Client: The target is 3-demethylubiquinone-9 3-methyltransferase from Lactococcus.

Target sequence: MSILLDLNSEDKEAMAEAQEFWNHLSDSGKVTINMPFEEQFWGGAMGDFTDKYGVRWMLHAQPYSKLGEM

Starting antibody Fv: VH: EVQLQQSGAELVKPGASVKLSCTASGFTSTSGSTHWVKQRPEQGLEWIGRISLSSGDTKYDPKFQGKATITADTSSNSAYLQLSSLTSEDTAVYYCSRPGGETGRDYWGQGTLVTVSA VL: DIQMTQSPSSLSASLGGKVTITCKASQDIMGFLAWYQHKPGKGPRLLIHYGSRLQPGIPSRFSGSGSGRDYSFSISNLEPEDIATYYCLQYWNGLTFGGGTKLEIK

Here is the predicted structure of the unmutated complex.
């Protein structure tokens, strides 16, 4: 089972809250970090972890103002 | 100027090892991962693995477990790909890539040709 | 592991024409699919990510669509500069390139 959390990277407050949430999870030792939340090779930001129930969570961030451009 | 500069071409014998380098310059961020990608002649691209620049964590495609080792040296802004027990199947161009930070673009090195020949 | 099946392996098309390339994933990849252009002697160039989102500076004659396991990439109004090999890449779990499609223009 996988859960996707999608964020607007242009929303600085949301990004800061997401990073703080991520840091607390990482420091807790209660989850398995599969990929740290960081800039990705394709230009966005993404990270994922597996919780103690085996559920995979993915945090994905991208600039919403650029959706549909071009 | 932002760029990834890769080490020069290698001609090596079967059974040997080789270590390729990828040096970043002009990047303003230390976040993200450096990825390595293989392209055999007349074949497609294959993702080998990555190393996180902030944590040092690595991840590999299962096909390259035991073949490839990815390391980094933050003091020189460099990442490395070591290939062990070389065979003709390892003859390829190897690319490094990482996110561009400020521009939101990915950046790719120029590629390094490795030729494995008896 | 997620496998990507890209079709066709090669294409030949006329200037001004349109081509379509497909990729099928072995499992649902939730839209996390990119399209790359690769020309000899250069690094790959990212065209599209997240199924349909054009990268800055990429002409709108490039397009992508799809969901789940099934994705398509099209180039319309073909130009000589479009001669290249094109790859899909899934990035939902690990990274897996498709087998590539070599495009020739006659």

Consultant: Every structure and outcome here is computed rather than measured, so real binding may differ.

Client: Numbering each chain sequentially, with H: for heavy, L: for light and no prefix for the target, what does H:S31→R do?

Consultant: Predicted binding is weaker. The serine in CDR-H1 lightly touches E38 and E39, so a positive charge might seem a good match. With arginine, though, the complex cannot be modelled reliably. Its bulk may be the problem, but there are no dependable contacts to confirm that. The starting design remains the reference.

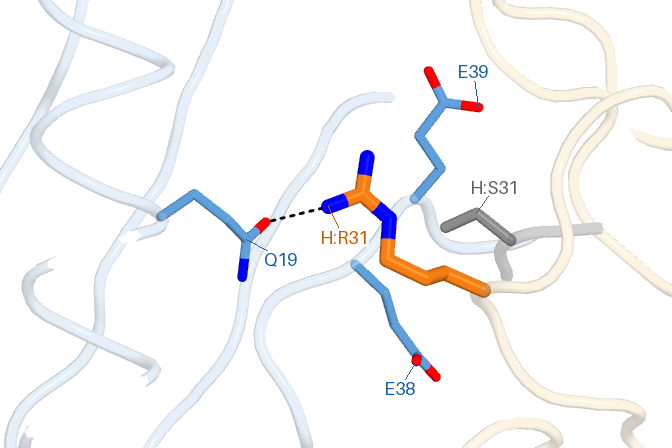
H:S31→R near Q19, E38 and E39, with the old side chain gray, the new one orange and target residues blue. In every panel, a dashed line is a polar contact in that particular model; the description keeps to bonds found in a majority of the models.

Client: What about H:E102→I/H:R105→L/L:M30→F/L:L33→V?

Consultant: The calculation disfavors it. These CDR-H3 and CDR-L1 residues have no consistent hold on the target, yet replacing them leaves the binding position uncertain. Losing the charged CDR-H3 side chains could disturb that loop, although this variant cannot single out a cause.

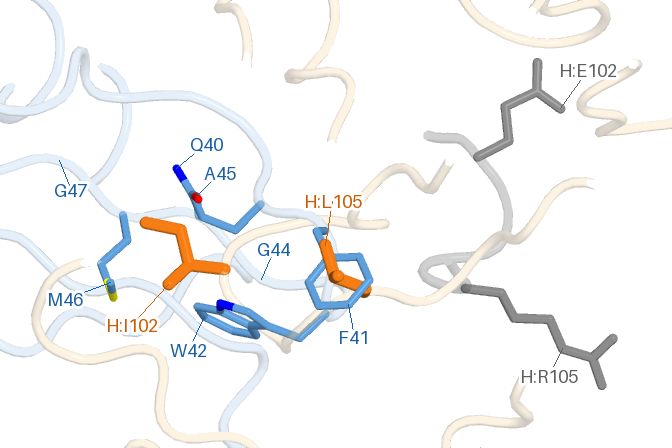
H:E102→I/H:R105→L overlaid on the reference pose, near Q40, F41, W42 and M46.

Client: And H:G101→A/L:F32→I/L:Y50→R/L:Y91→W?

Consultant: Predicted binding is weaker here too. In the reference, L:F32 rests on L4, M46, M58 and H60, and L:Y91 on W42 and M46. H:G101 grazes E39, while L:Y50 skims L4, H60 and Q62. The variant has no trustworthy placement. Reshaping so much of a largely hydrophobic contact at once may spoil the fit.

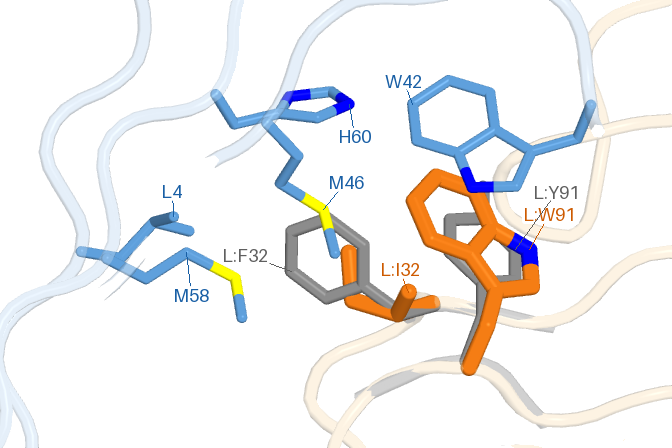
L:Y91→W/L:F32→I overlaid on the reference pose, with L4, W42, M46, M58 and H60.

Client: How does H:S54→K/H:D57→S/H:G101→K/H:D106→E fare?

Consultant: Predicted binding is about unchanged. H:K101 lies against E39 and hydrogen-bonds to it through its own backbone, and H:E106 keeps the aspartate's contact with F41. In CDR-H2, H:K54 loses the serine's light touch on E38, while H:S57 just reaches P36. Elsewhere, L:N93 meets R56 and L:R53 stops packing against Q62. Gains and losses may cancel, and none of these replacements is kept.

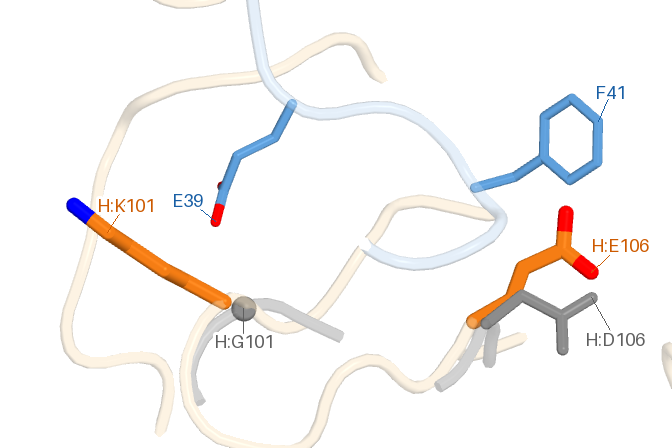
H:G101→K/H:D106→E beside E39 and F41.

Client: What happens with H:S97→D/L:Y50→T?

Consultant: The calculation has no real preference, so the reference stands. H:D97, at the base of CDR-H3, comes just within reach of F41. The smaller L:T50 in CDR-L2 lets go of L4 and H60 but still brushes Q62. H:P99 picks up F41 and L:R53 picks up K66. The tyrosine seems dispensable in this setting.

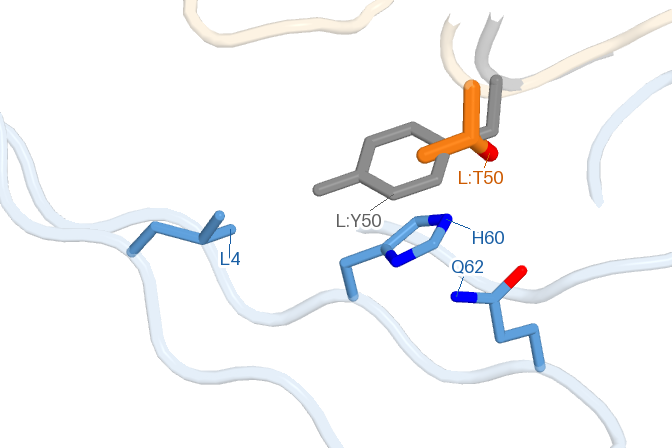
L:Y50→T with L4, H60 and Q62.

Client: What does H:R105→L do alone?

Consultant: It gives weaker predicted binding. The arginine has no lasting target contact, yet leucine leaves the docking unresolved, so contacts cannot explain the loss. The arginine may support the shape of CDR-H3. This replacement could also have been enough to harm the earlier variant that contained it.

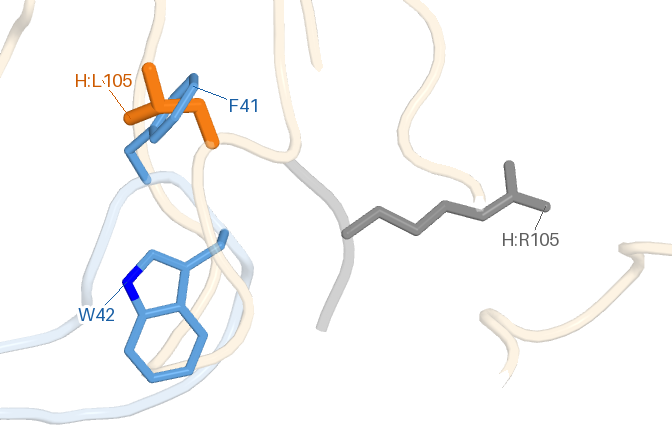
H:R105→L overlaid on the reference pose, near F41 and W42.

Client: And its neighbor, H:G104→Q?

Consultant: Predicted binding is stronger, and this becomes the reference. Glycine only grazes G43, whereas glutamine extends lightly to W42 and P63 as well. H:D106 gains a backbone-to-backbone hydrogen bond with F41, although L:R53 loses its packing on Q62. Since the glutamine's own contacts are faint, it may help by settling CDR-H3 against the target's loop.

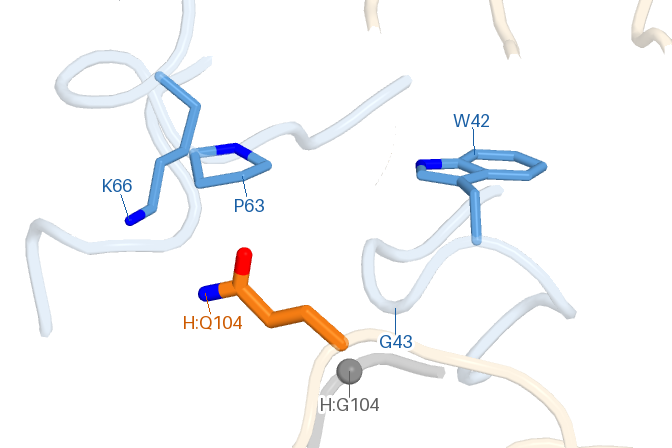
H:G104→Q with W42, G43, P63 and K66.

Client: What comes of L:L54→H/L:W92→F?

Consultant: The calculation favors the pair, and both are carried forward. In CDR-L3, phenylalanine keeps the tryptophan's packing on S2, R56 and M58 and its backbone hydrogen bond to R56, so a smaller ring appears sufficient. L:H54 in CDR-L2 adds a faint contact with G68, where leucine had none. Such small differences do not reveal which replacement helps.

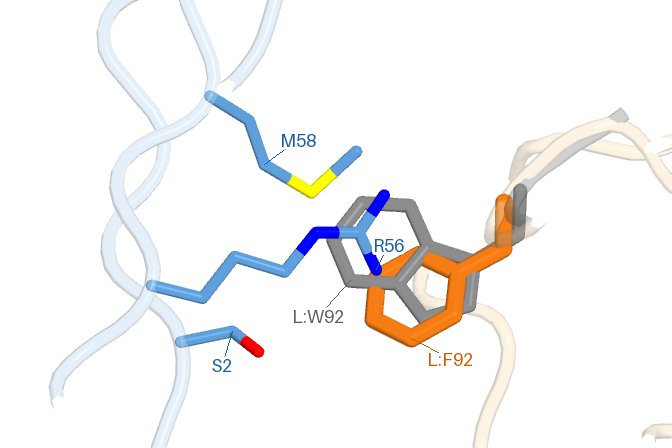
L:W92→F against S2, R56 and M58.

Client: How about L:F32→L/L:R53→K?

Consultant: Predicted binding is stronger again, making this the reference. L:L32 gives up M58 but stays on L4, M46 and H60, so this strand surface accepts an aliphatic side chain. L:K53 loses the arginine's contact with L67 and only brushes Q62. Meanwhile L:Y50 settles onto L4 and L:H54 onto E69. Smaller side chains may let their neighbors sit closer.

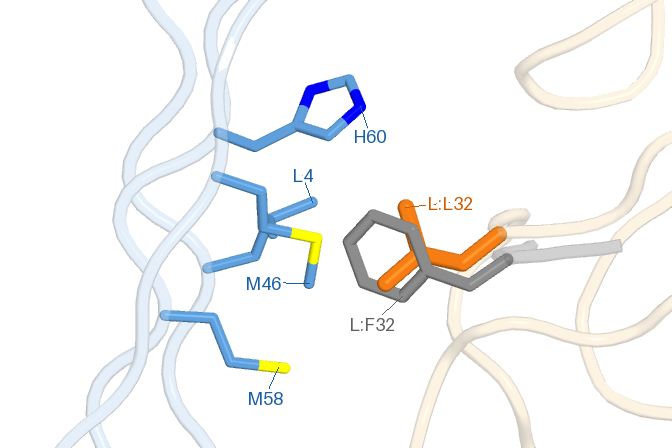
L:F32→L with L4, M46, M58 and H60.

Client: What is the result of H:G101→K/H:D106→E/L:Q55→K/L:L95→E?

Consultant: It is favored by the calculation, and all four replacements join the reference. L:K55 in CDR-L2 packs against W42 as glutamine did, and adds a hydrogen bond to its backbone. Lysine suits that role, with a long hydrocarbon stem and a donor at the tip. H:K101 again packs and hydrogen-bonds with E39, H:E106 stays on F41, and L:E95 newly grazes F41. H:S31 loses a hydrogen bond to the E39 backbone. The heavy-chain pair appeared earlier in a neutral variant, which hints at a light-chain contribution, but the backgrounds differ.

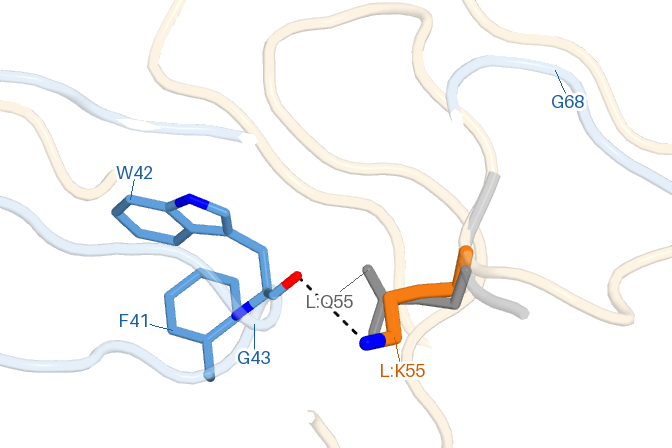
L:Q55→K with F41, W42, G43 and G68.

Client: What about L:M30→F/L:F92→Y?

Consultant: Predicted binding is much weaker, so neither is kept. L:F30 sits on S2 as methionine did. L:Y92 retains the phenylalanine's contacts, adds a hydrogen bond to S2 and packs against R56. L:K53 also gains hydrogen bonds to the backbone of P63 and S65. The contacts do not explain the loss, and they show that extra hydrogen bonds need not make a better design.

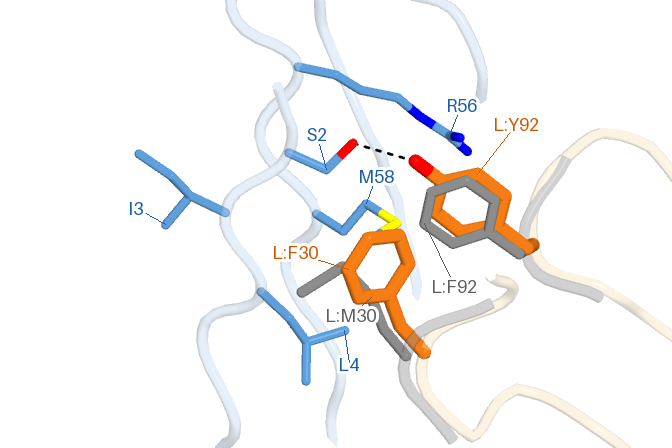
L:F92→Y/L:M30→F with S2, I3, L4, R56 and M58.

Client: Does H:T34→V change anything?

Consultant: Predicted binding stays about level, and the reference is unchanged. Neither side chain engages the target from this CDR-H1 position. Valine has nearly the shape of threonine, with a methyl in place of the hydroxyl, which probably explains the tolerance.

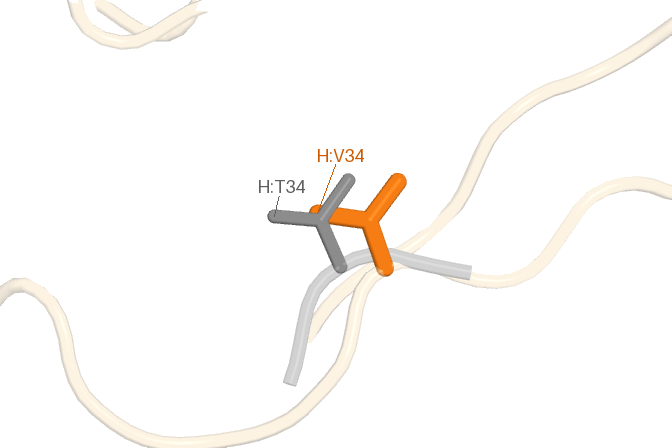
H:T34→V, with no target residue close enough to draw.

Client: And L:Y50→A/L:E95→G?

Consultant: The calculation strongly disfavors it. Alanine only skims H60 and Q62, where tyrosine packed, and glycine loses the light touch on F41. The binder shifts: H:S33 hydrogen-bonds to E39, and H:H35 bonds to Q40 and meets F41. In exchange, L:A34 and L:L46 lose F41, and L:H49 loses W42. Loosening the light chain's grip on those rings is a plausible cost. Threonine was tolerated at L:50 earlier, so losing the tyrosine may not be the whole cause.

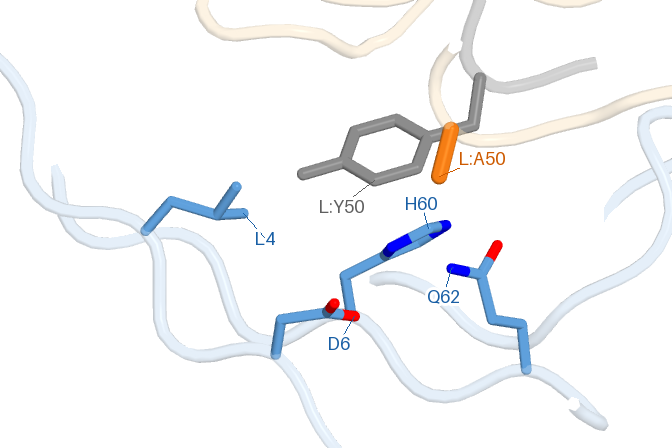
L:Y50→A with L4, D6, H60 and Q62.

Client: What does H:G32→Y/L:F92→L give?

Consultant: Much weaker predicted binding. H:Y32 is far larger than glycine, yet still only grazes E38 and E39. L:L92 keeps M58 and the backbone bond to R56 but loses S2. Further off, H:R50 loses its hydrogen bond to the N34 backbone, and L:Y91 leaves M46. Crowding in CDR-H1 or poorer coverage by leucine could each be responsible.

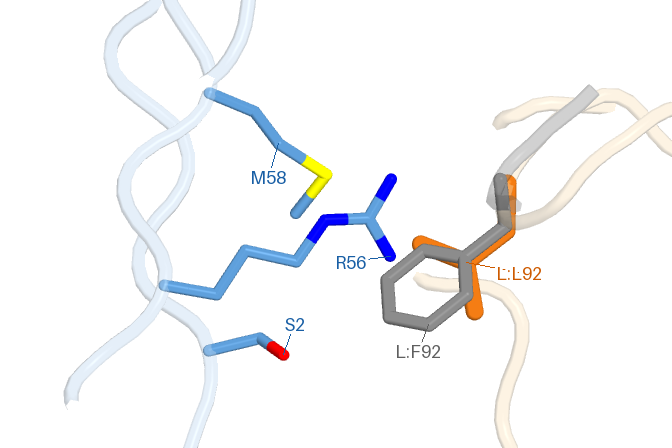
L:F92→L with S2, R56 and M58.

Client: How does H:E106→G/L:M30→F/L:K53→R/L:K55→Q compare?

Consultant: It is heavily disfavored by the calculation. L:Q55 still rests on W42 but lacks the lysine's hydrogen bond. H:G106 trades packing on F41 for a backbone bond to it. L:R53 packs and hydrogen-bonds with Q62, and L:F92 gains R56, while L:Y50 loses Q62 and L:L32 loses H60. L:F30 stays on S2. A looser hold around F41 and W42 may matter, though every variant with L:F30 has also fared worse.

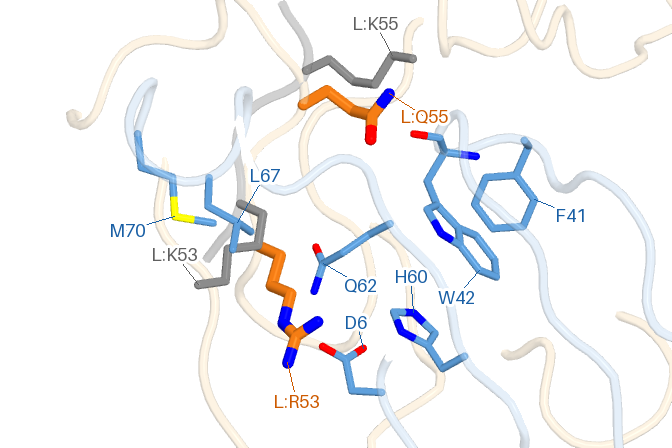
L:K55→Q/L:K53→R with D6, F41, W42, H60, Q62 and L67.

Client: What about H:S52→K/L:L89→F?

Consultant: Predicted binding is far weaker. H:S52 in CDR-H2 hydrogen-bonds to E38, and L:L89 in CDR-L3 packs against F41. With both enlarged, no convincing arrangement of the complex emerges. Lysine may be too long for the serine's place despite its complementary charge, and phenylalanine may fill space that F41 needs.

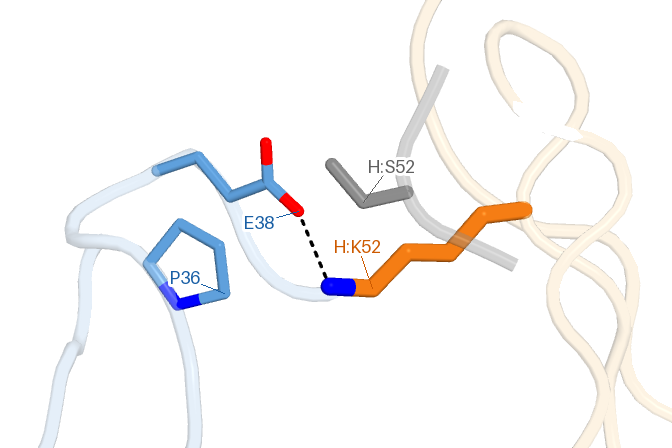
H:S52→K near P36 and E38.

Client: And H:T34→V/H:G100→N?

Consultant: Predicted binding is stronger, and the pair enters the reference. Neither new side chain holds the target, and H:N100 even loses the glycine's slight contact with E39. E38 changes partners, leaving H:S33 and H:S52 for packing with H:S31 and a hydrogen bond to the H:G32 backbone. L:Y91 loses M46. Valine alone was neutral, so the asparagine probably drives the gain, alone or with valine, perhaps by reshaping the heavy-chain loops.

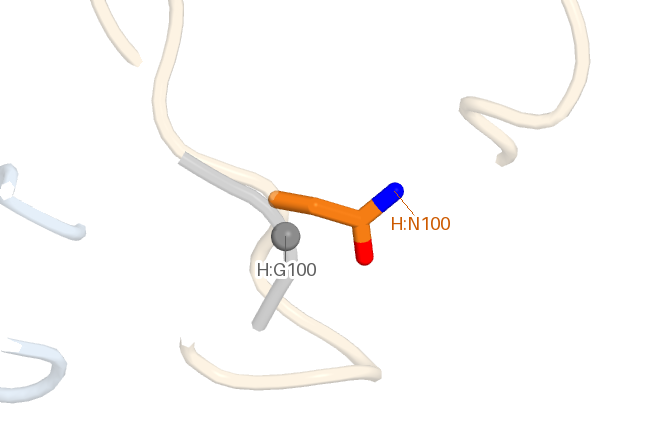
H:G100→N, with no target residue close enough to draw.

Client: What happens with H:P99→L/L:Y50→F?

Consultant: The calculation disfavors it by a wide margin. L:F50 keeps the tyrosine's contacts with L4, D6, H60 and Q62. H:L99 stays on E39 but exchanges Q40 for G43. H:S52 regains its bond to E38, while H:S31 loses E38 and H:R50 loses the N34 backbone. Proline's rigidity may help position CDR-H3, though the missing tyrosine hydroxyl could also matter.

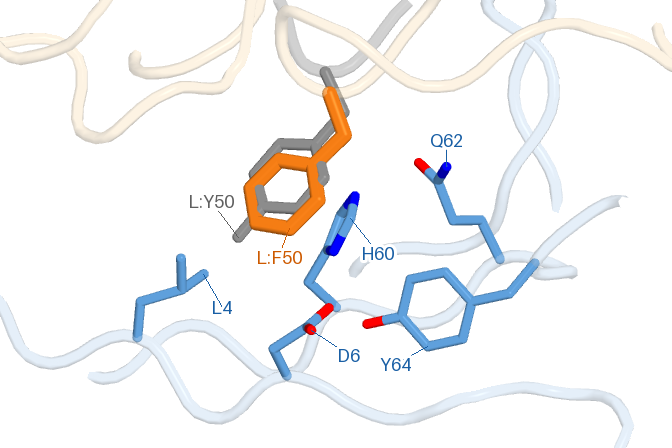
L:Y50→F with L4, D6, H60, Q62 and Y64.

Client: Which design comes out best overall?

Consultant: The reference obtained with H:T34→V/H:G100→N. Its predicted binding is far stronger than that of the start, and its interface is modelled with confidence. In all, it carries H:T34→V/H:G100→N/H:G101→K/H:G104→Q/H:D106→E and L:F32→L/L:R53→K/L:L54→H/L:Q55→K/L:W92→F/L:L95→E.

Final sequence: VH: EVQLQQSGAELVKPGASVKLSCTASGFTSTSGSVHWVKQRPEQGLEWIGRISLSSGDTKYDPKFQGKATITADTSSNSAYLQLSSLTSEDTAVYYCSRPNKETQREYWGQGTLVTVSA VL: DIQMTQSPSSLSASLGGKVTITCKASQDIMGLLAWYQHKPGKGPRLLIHYGSKHKPGIPSRFSGSGSGRDYSFSISNLEPEDIATYYCLQYFNGETFGGGTKLEIK

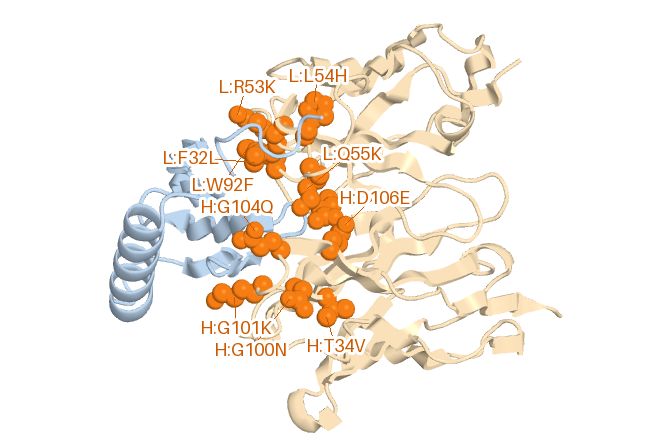
The final complex, with the target pale blue, the binder pale orange and side chains that differ from the start as orange spheres.

Client: So what does this target want from a binder?

Consultant: The predictions favor a close, mostly hydrophobic cradle for F41 and W42. L:A34, L:Y36, L:L89 and H:E106 surround F41, while L:L46 and L:Y91 touch both rings. L:H49 and L:K55 lie against W42, with the lysine also bonding to its backbone.

On the neighboring strands, they favor moderate-sized hydrophobic or aromatic side chains: L:M30 on S2 and L4, L:L32 on H60, L:Y50 across L4, D6, H60 and Q62, and L:F92 on S2 and M58, with its backbone bonded to R56.

Around the acidic E38 and E39, they favor small residues that offer hydrogen bonds, namely H:S31, H:G32 and H:S54. H:P99 and H:K101 pack against E39, and H:R50 bonds to the N34 backbone. H:N100, H:Q104 and H:R105 seem to help indirectly, perhaps through loop shape.

The clearest replacements to avoid are H:S31→R and H:R105→L, each disfavored alone. Extra bulk at H:32, H:52, L:30 or L:89, tyrosine or leucine at L:92, and loss of H:P99 or L:K55 are also suspect, though each appears only in combination with other replacements.